Student: The target is the HicA toxin of an alphaproteobacterial toxin-antitoxin system: MDHRHRKVLHALFAHPVSGNINFTSVQHMLTELGADIDNRSGARIGVTLKGHTVVFHHAHKTLPVEEVLQVKKFLTDSGIDPADYPV

The starting nanobody is: QVQLVESGGGLVQAGGSLRLSCAASGSLSNLYEMGWYRQAPGKQRELVAVILGSGGTIYADSVEGRSTISSDNAKNTVYLQLSSLKPEDTAVYYCNALLRVPGDPNPFRDYWGQGTQVTVSS

Here is the predicted structure of the unmutated complex.
């Protein structure tokens, strides 16, 4: 995985939760992980990875803190561990 | 199998407030989230606010600080409080319920209300 995308992955798991994660960078990182991206009406993004699904919202240039938590859970449920992608 | 009924729209002067309501009925066991969207003439439908299954809320930049989304789970009702209204808030406001149906290759299902008109006069 691209070093920039490894940084995005680690940012999603940071403590405290970051409100500074660029939305499109998350989208590109998910694509590099092999996720299917479905653009839905109303600025919604559907994501499928390893049989798990999530919807989150392109409401701002950055990913909302409430959605950082949802994306983190989605990645964990999909078997993604940041330790496997060292920065 | 979900019905959504919006109410609370109308004509209001700039600087005013409105409270929109969306009553949901039907098969709600797979409910993933509910939200409010709006469409002005000649524009695409855009996000206003969403209340997530977790209880978390997301607001579009254009209404952040001027709107509050909330729910009354006992009544299966979602509210949108709009304040400091501007003429550019004039639109049809639609309630949405998004369901996630387990075991379906396309699991997300949208249900939309009929819309309620909000008109903000200067």
């Amino acid at each position: 995985m691209d070093h920039r995308h490894r940084k995005v992955l680690h940012a999603l798991f940071a403590h405290p939760v970051s409100g500074n994660i660029n939305f499109t960078s998350v989208q590109h990182m998910l694509t590099e992980l092999g996720a299917d991206i479905d653009n839905r009406s109303g600025a919604r993004i559907g994501v499928t990875l390893k049989g798990h699904t999530v919807v989150f919202h392109h409401a701002h240039k950055t990913l909302p803190v409430e959605e950082v938590l949802q994306v983190k859970k989605f990645l964990t449920d999909s078997g993604i561990d940041p330790a496997d992608y060292p920065v | 199998q979900v019905q959504l009924v919006e109410s609370g729209g109308g004509l209001v002067q700039a600087g005013g407030s409105l409270r929109l309501s969306c009553a949901a009925s039907g098969s709600l066991s797979n409910l993933y989230e509910m939200g409010w969207y709006r469409q002005a003439p000649g524009k695409q439908r855009e996000l206003v606010a969403v209340i997530l299954g977790s209880g978390g809320t997301i607001y579009a930049d254009s209404v952040e600080g001027r709107s509050t989304i909330s729910s009354d789970n006992a009544k299966n009702t979602v509210y949108l409080q709009l304040s400091s209204l501007k003429p550019e808030d004039t639109a049809v406001y639609y309630c949405n319920a998004l369901l996630r149906v387990p075991g379906d290759p396309n699991p997300f299902r949208d249900y939309w209300g009929q819309g309620t008109q909000v008109t903000v006069s200067s």

Where do they meet?

Tutor: Along the target's strand from H52 to H57, nearby loop residues including R40, R44 and H60, and a helix bearing E66, E67 and Q70. Numbering is sequential along each chain, not by an antibody scheme. All structures and binding changes here are computed, with nothing measured in a lab.

Student: What happens with L52Y in the binder's CDR2, plus N106S and F108I in CDR3?

Tutor: The trio comes out ahead in the prediction and becomes the working design. L52 only grazes the target helix, whereas the longer tyrosine packs against its E66 and Q70. S106 and I108 gain backbone hydrogen bonds to target G51 and R40, though I108 gives up target V54. No single substitution can take the credit.

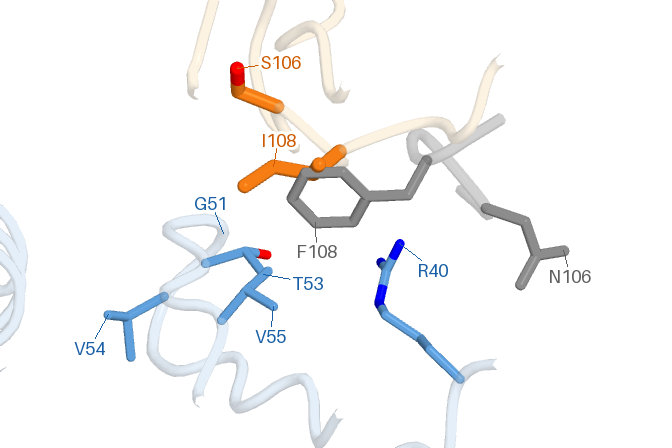
F108I and N106S near target R40, G51 and T53 to V55, with old side chains gray, new ones orange and target residues blue. Only one of the repeated predictions is pictured each time, with dashes for its possible hydrogen bonds; only those that persist from model to model count as bonds in the text.

Student: And E33F, in CDR1?

Tutor: The modelled interaction gets stronger, so F33 is kept. Glutamate hydrogen-bonds to target H57, while phenylalanine lies against both H57 and V55. Covering that patch with a ring seems worth more than the polar bond, even though the two new backbone bonds disappear.

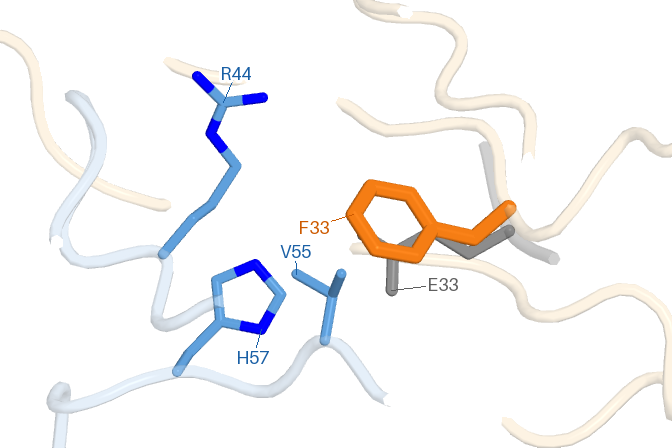
E33F beside target R44, V55 and H57.

Student: What about Y32I, V50Y, G56R and G103S?

Tutor: They score far below the working design, with no reliable pose. Beforehand, Y32 touches target V54 and V55 and hydrogen-bonds to Q70, and V50 rests against target H57. Losing one ring or crowding in another could hurt, but the cause is unresolved.

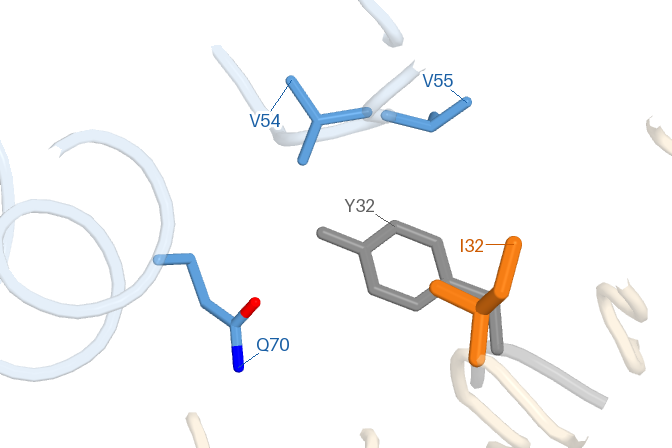
Y32I with target V54, V55 and Q70.

Student: How do V50L, Y52R and D110W fare?

Tutor: Far behind in the prediction, and the binder's placement is uncertain. In the working design, Y52 hydrogen-bonds to target E67 and the V55 backbone, while D110 in CDR3 forms salt bridges with target R40 and R44. Tryptophan cannot supply that charge, which may contribute.

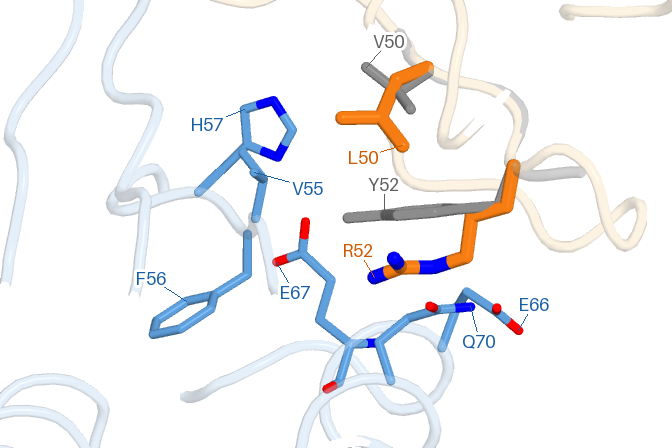
Y52R and V50L laid onto the earlier pose, near target V55, H57, E66, E67 and Q70.

Student: Suppose we take S54R, G56K and I58K in CDR2, with D110Q?

Tutor: The modelled interaction gets much weaker, leaving no trustworthy pose. Positive charges might seem suited to the target's acidic helix. However, these substitutions replace S54, which hydrogen-bonds to target E66, and I58, which packs against target P64 and its neighbours, while also neutralizing D110.

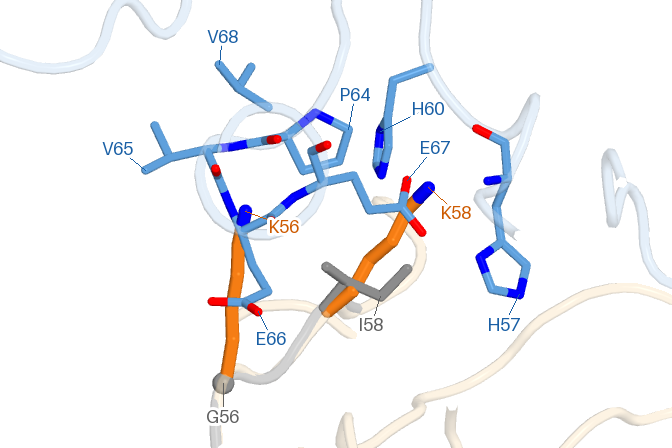
I58K and G56K laid onto the earlier pose, near target H57, P64, E66 and E67.

Student: What do F33E, Y52L, G53A and I108F do?

Tutor: This variant scores below the working design. Three substitutions restore starting residues: E33 trades packing for its hydrogen bond to target H57, L52 hardly reaches the helix, and F108 regains target V54. Position 53 makes no lasting contact either way. Losing the rings at 33 and 52 is a plausible explanation.

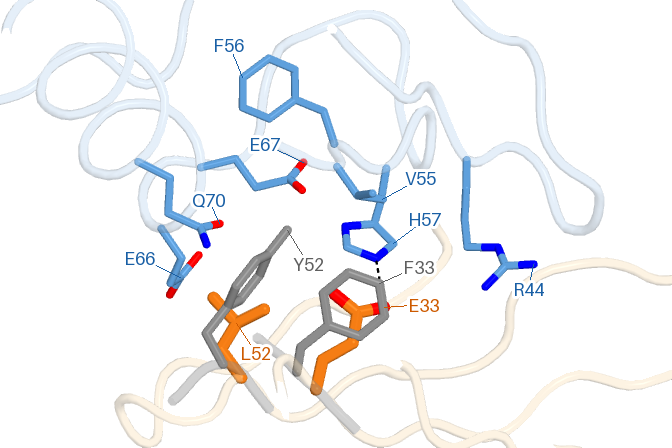
Y52L and F33E with target V55, H57, E66, E67 and Q70.

Student: And Y32L, F33T and R100G?

Tutor: They come out well behind in the prediction. L32 keeps target V55 but loses V54 and Q70. T33 bonds to target H57 but misses V55, and glycine removes the hold of CDR3's R100 on target T53. Together, the smaller side chains cover less of the strand.

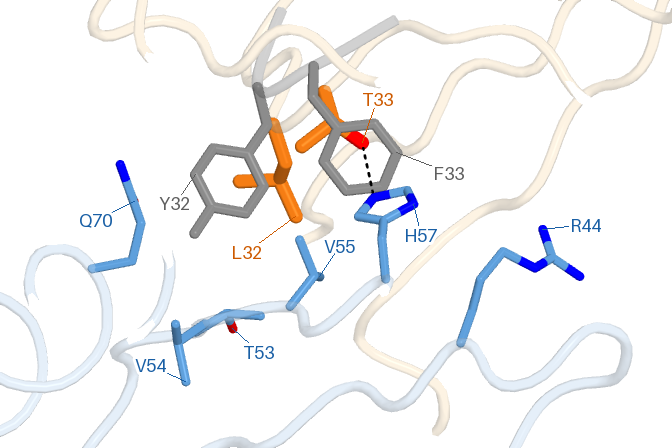
Y32L and F33T near target V54, V55, H57 and Q70.

Student: What follows from Y52G, G56H and I58Y?

Tutor: A much weaker modelled interaction, without a dependable pose. Glycine strips away the tyrosine that spans the target's strand and helix, while the other two add bulk facing that helix. Their effects cannot be separated.

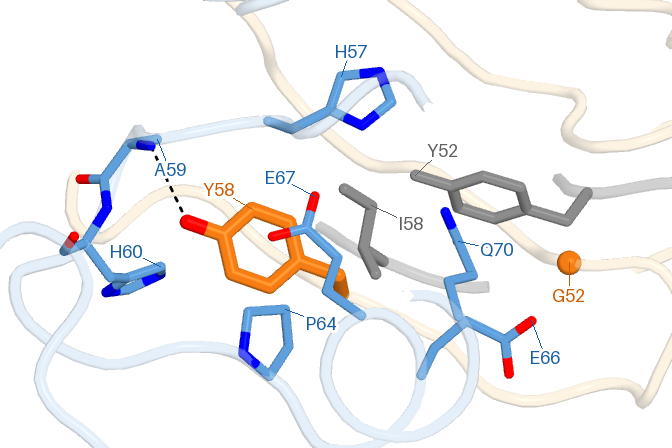
I58Y and Y52G near target H57, P64, E66, E67 and Q70.

Student: How about G56D, L98Q and P107T?

Tutor: The set scores far below the working design. CDR3's L98 packs on target V55, which the polar glutamine merely brushes, and T107 finds no stable partner. D56 meets target E66, possibly bringing charge repulsion, and binder Y52 and S54 lose their contacts with that glutamate.

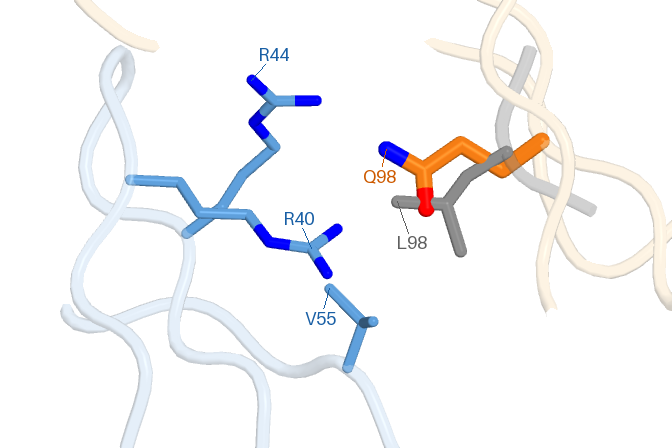
L98Q with target R40, R44 and V55.

Student: What does G56H do alone?

Tutor: It falls far behind in the prediction. Histidine packs against target E66, which glycine scarcely touches, but binder Y32 and Y52 lose hydrogen bonds to target Q70 and the V55 backbone. In this background, the added ring apparently unsettles other contacts.

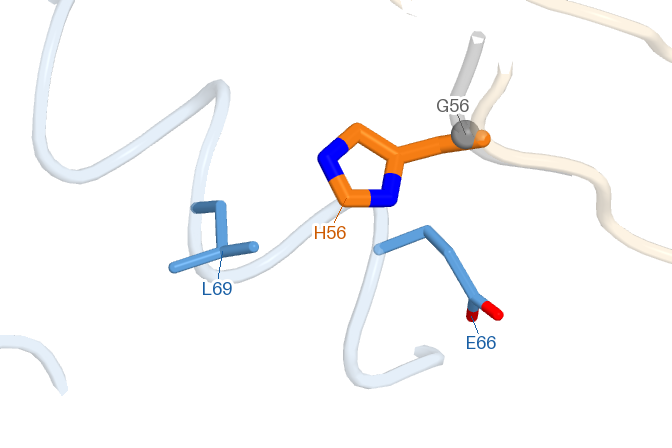
G56H beside target E66 and L69.

Student: And F33L?

Tutor: The modelled interaction gets much weaker. Leucine loses target H57 and only skims V55. Hydrophobicity alone therefore seems insufficient, and the ring's reach and flat face probably matter.

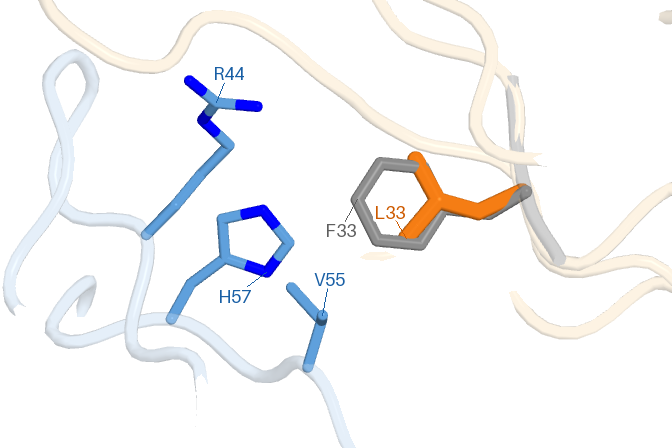
F33L with target R44, V55 and H57.

Student: What about S54H, G56R and T57R, all in CDR2?

Tutor: They score far below the working design. H54 preserves the hydrogen bond to target E66 and R56 packs there, but neither arginine forms a salt bridge. Binder Y52 also loses its bond to the target V55 backbone. Nearby opposite charges do not guarantee pairing.

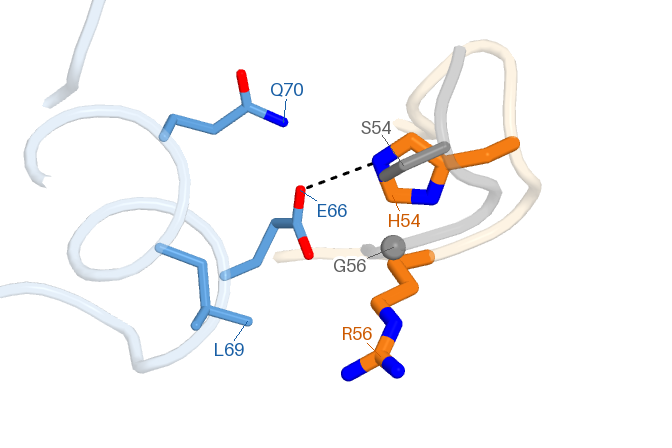
S54H and G56R near target E66, L69 and Q70.

Student: How does V50H turn out?

Tutor: Far behind in the prediction. Histidine keeps valine's packing on target H57 and adds a hydrogen bond, but binder F33 and framework Y37 stop packing on that residue. A compact side chain here probably leaves them room.

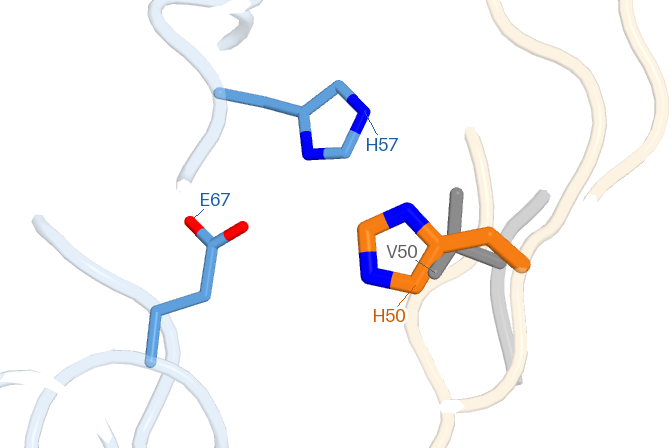
V50H beside target H57 and E67.

Student: What happens with G56H, T57P, D104N and I108F?

Tutor: This combination comes out ahead in the prediction and becomes the working design. H56 packs on target E66, and F108 exchanges target R40 for V54, retaining T53 and V55. Binder E64 and R100 gain hydrogen bonds to target H60 and T53. P57 has no steady contact, and N104 only grazes target H52. Since G56H alone scores far lower, context matters. Proline might reshape CDR2 to accommodate it, but the contacts do not establish that.

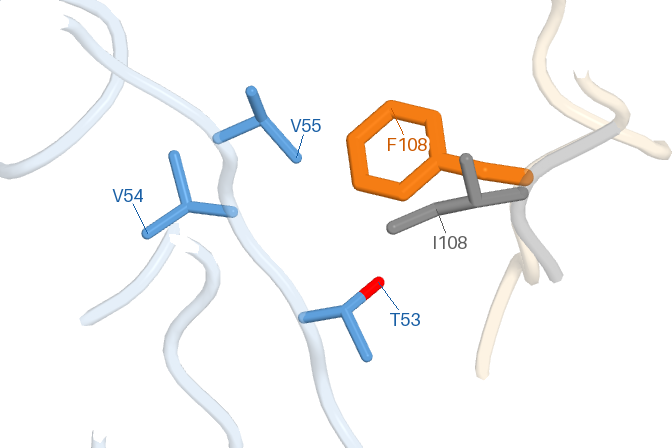
I108F with target T53, V54 and V55, the old binder laid onto the new pose.

Student: And Y32N, Y52W, N96L and F108V?

Tutor: The modelled interaction gets far weaker. N32 loses target V55, and V108 keeps only target T53. W52 still packs on the helix but lacks tyrosine's hydrogen bond to target E67, while L96 in CDR3 forfeits asparagine's bond to target R44. Any of these losses could contribute.

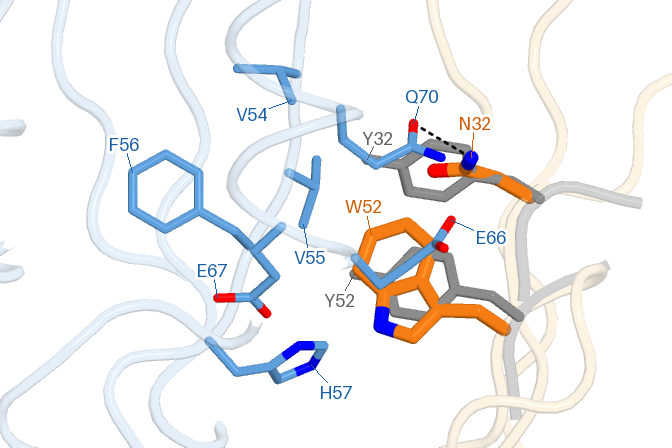
Y52W and Y32N near target V54, V55, E66, E67 and Q70.

Student: What does S54T do?

Tutor: It scores about level, so S54 stays. Threonine keeps the hydroxyl bond to target E66, and its extra packing there brings no evident gain.

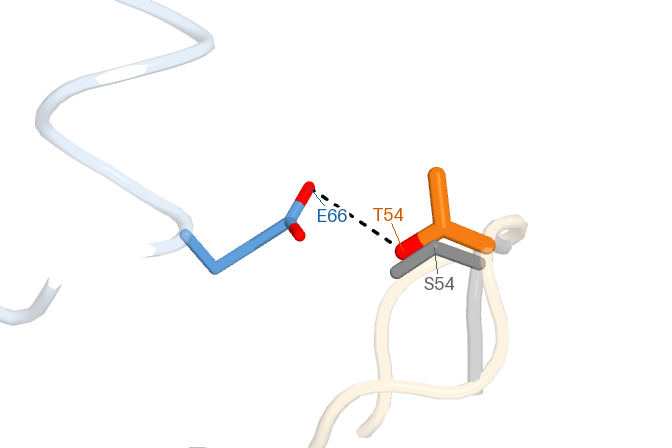
S54T beside target E66.

Student: Which design is best overall?

Tutor: The one carrying E33F, L52Y, G56H, T57P, D104N and N106S, with F108 restored. It scores far above the start and has a confidently predicted interface: QVQLVESGGGLVQAGGSLRLSCAASGSLSNLYFMGWYRQAPGKQRELVAVIYGSGHPIYADSVEGRSTISSDNAKNTVYLQLSSLKPEDTAVYYCNALLRVPGNPSPFRDYWGQGTQVTVSS

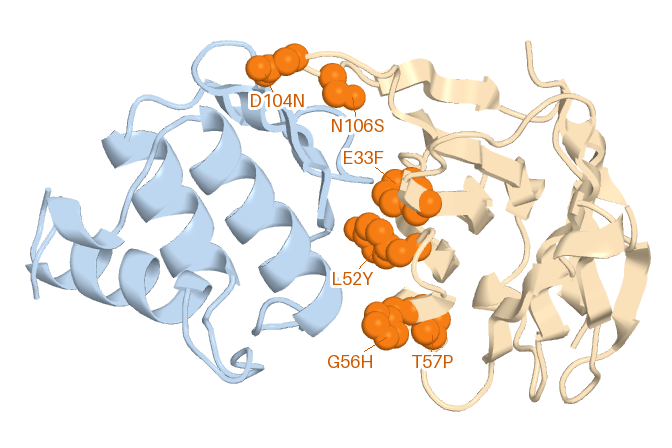
The final complex, with the target pale blue, the binder pale orange and side chains differing from the start as orange spheres.

Student: So what does this target want?

Tutor: The predictions favor covering the target's strand, especially V55, with binder Y32, F33, L98 and F108, while R100 hydrogen-bonds to target T53. The evidence is clearest for an aromatic ring at 33, since the others change only in groups.

Against the target helix, they favor tyrosine at binder 52 and a small hydroxyl side chain at 54. Polar partners suit the loops: binder N96 and D110 for target R44, and binder D61 and E64 for target H60.

They argue against shrinking the strand-facing residues, enlarging V50, or loading CDR2 with positive charge. Histidine at binder 56 is favored only alongside its accompanying substitutions, so judge any new contact together with those it displaces.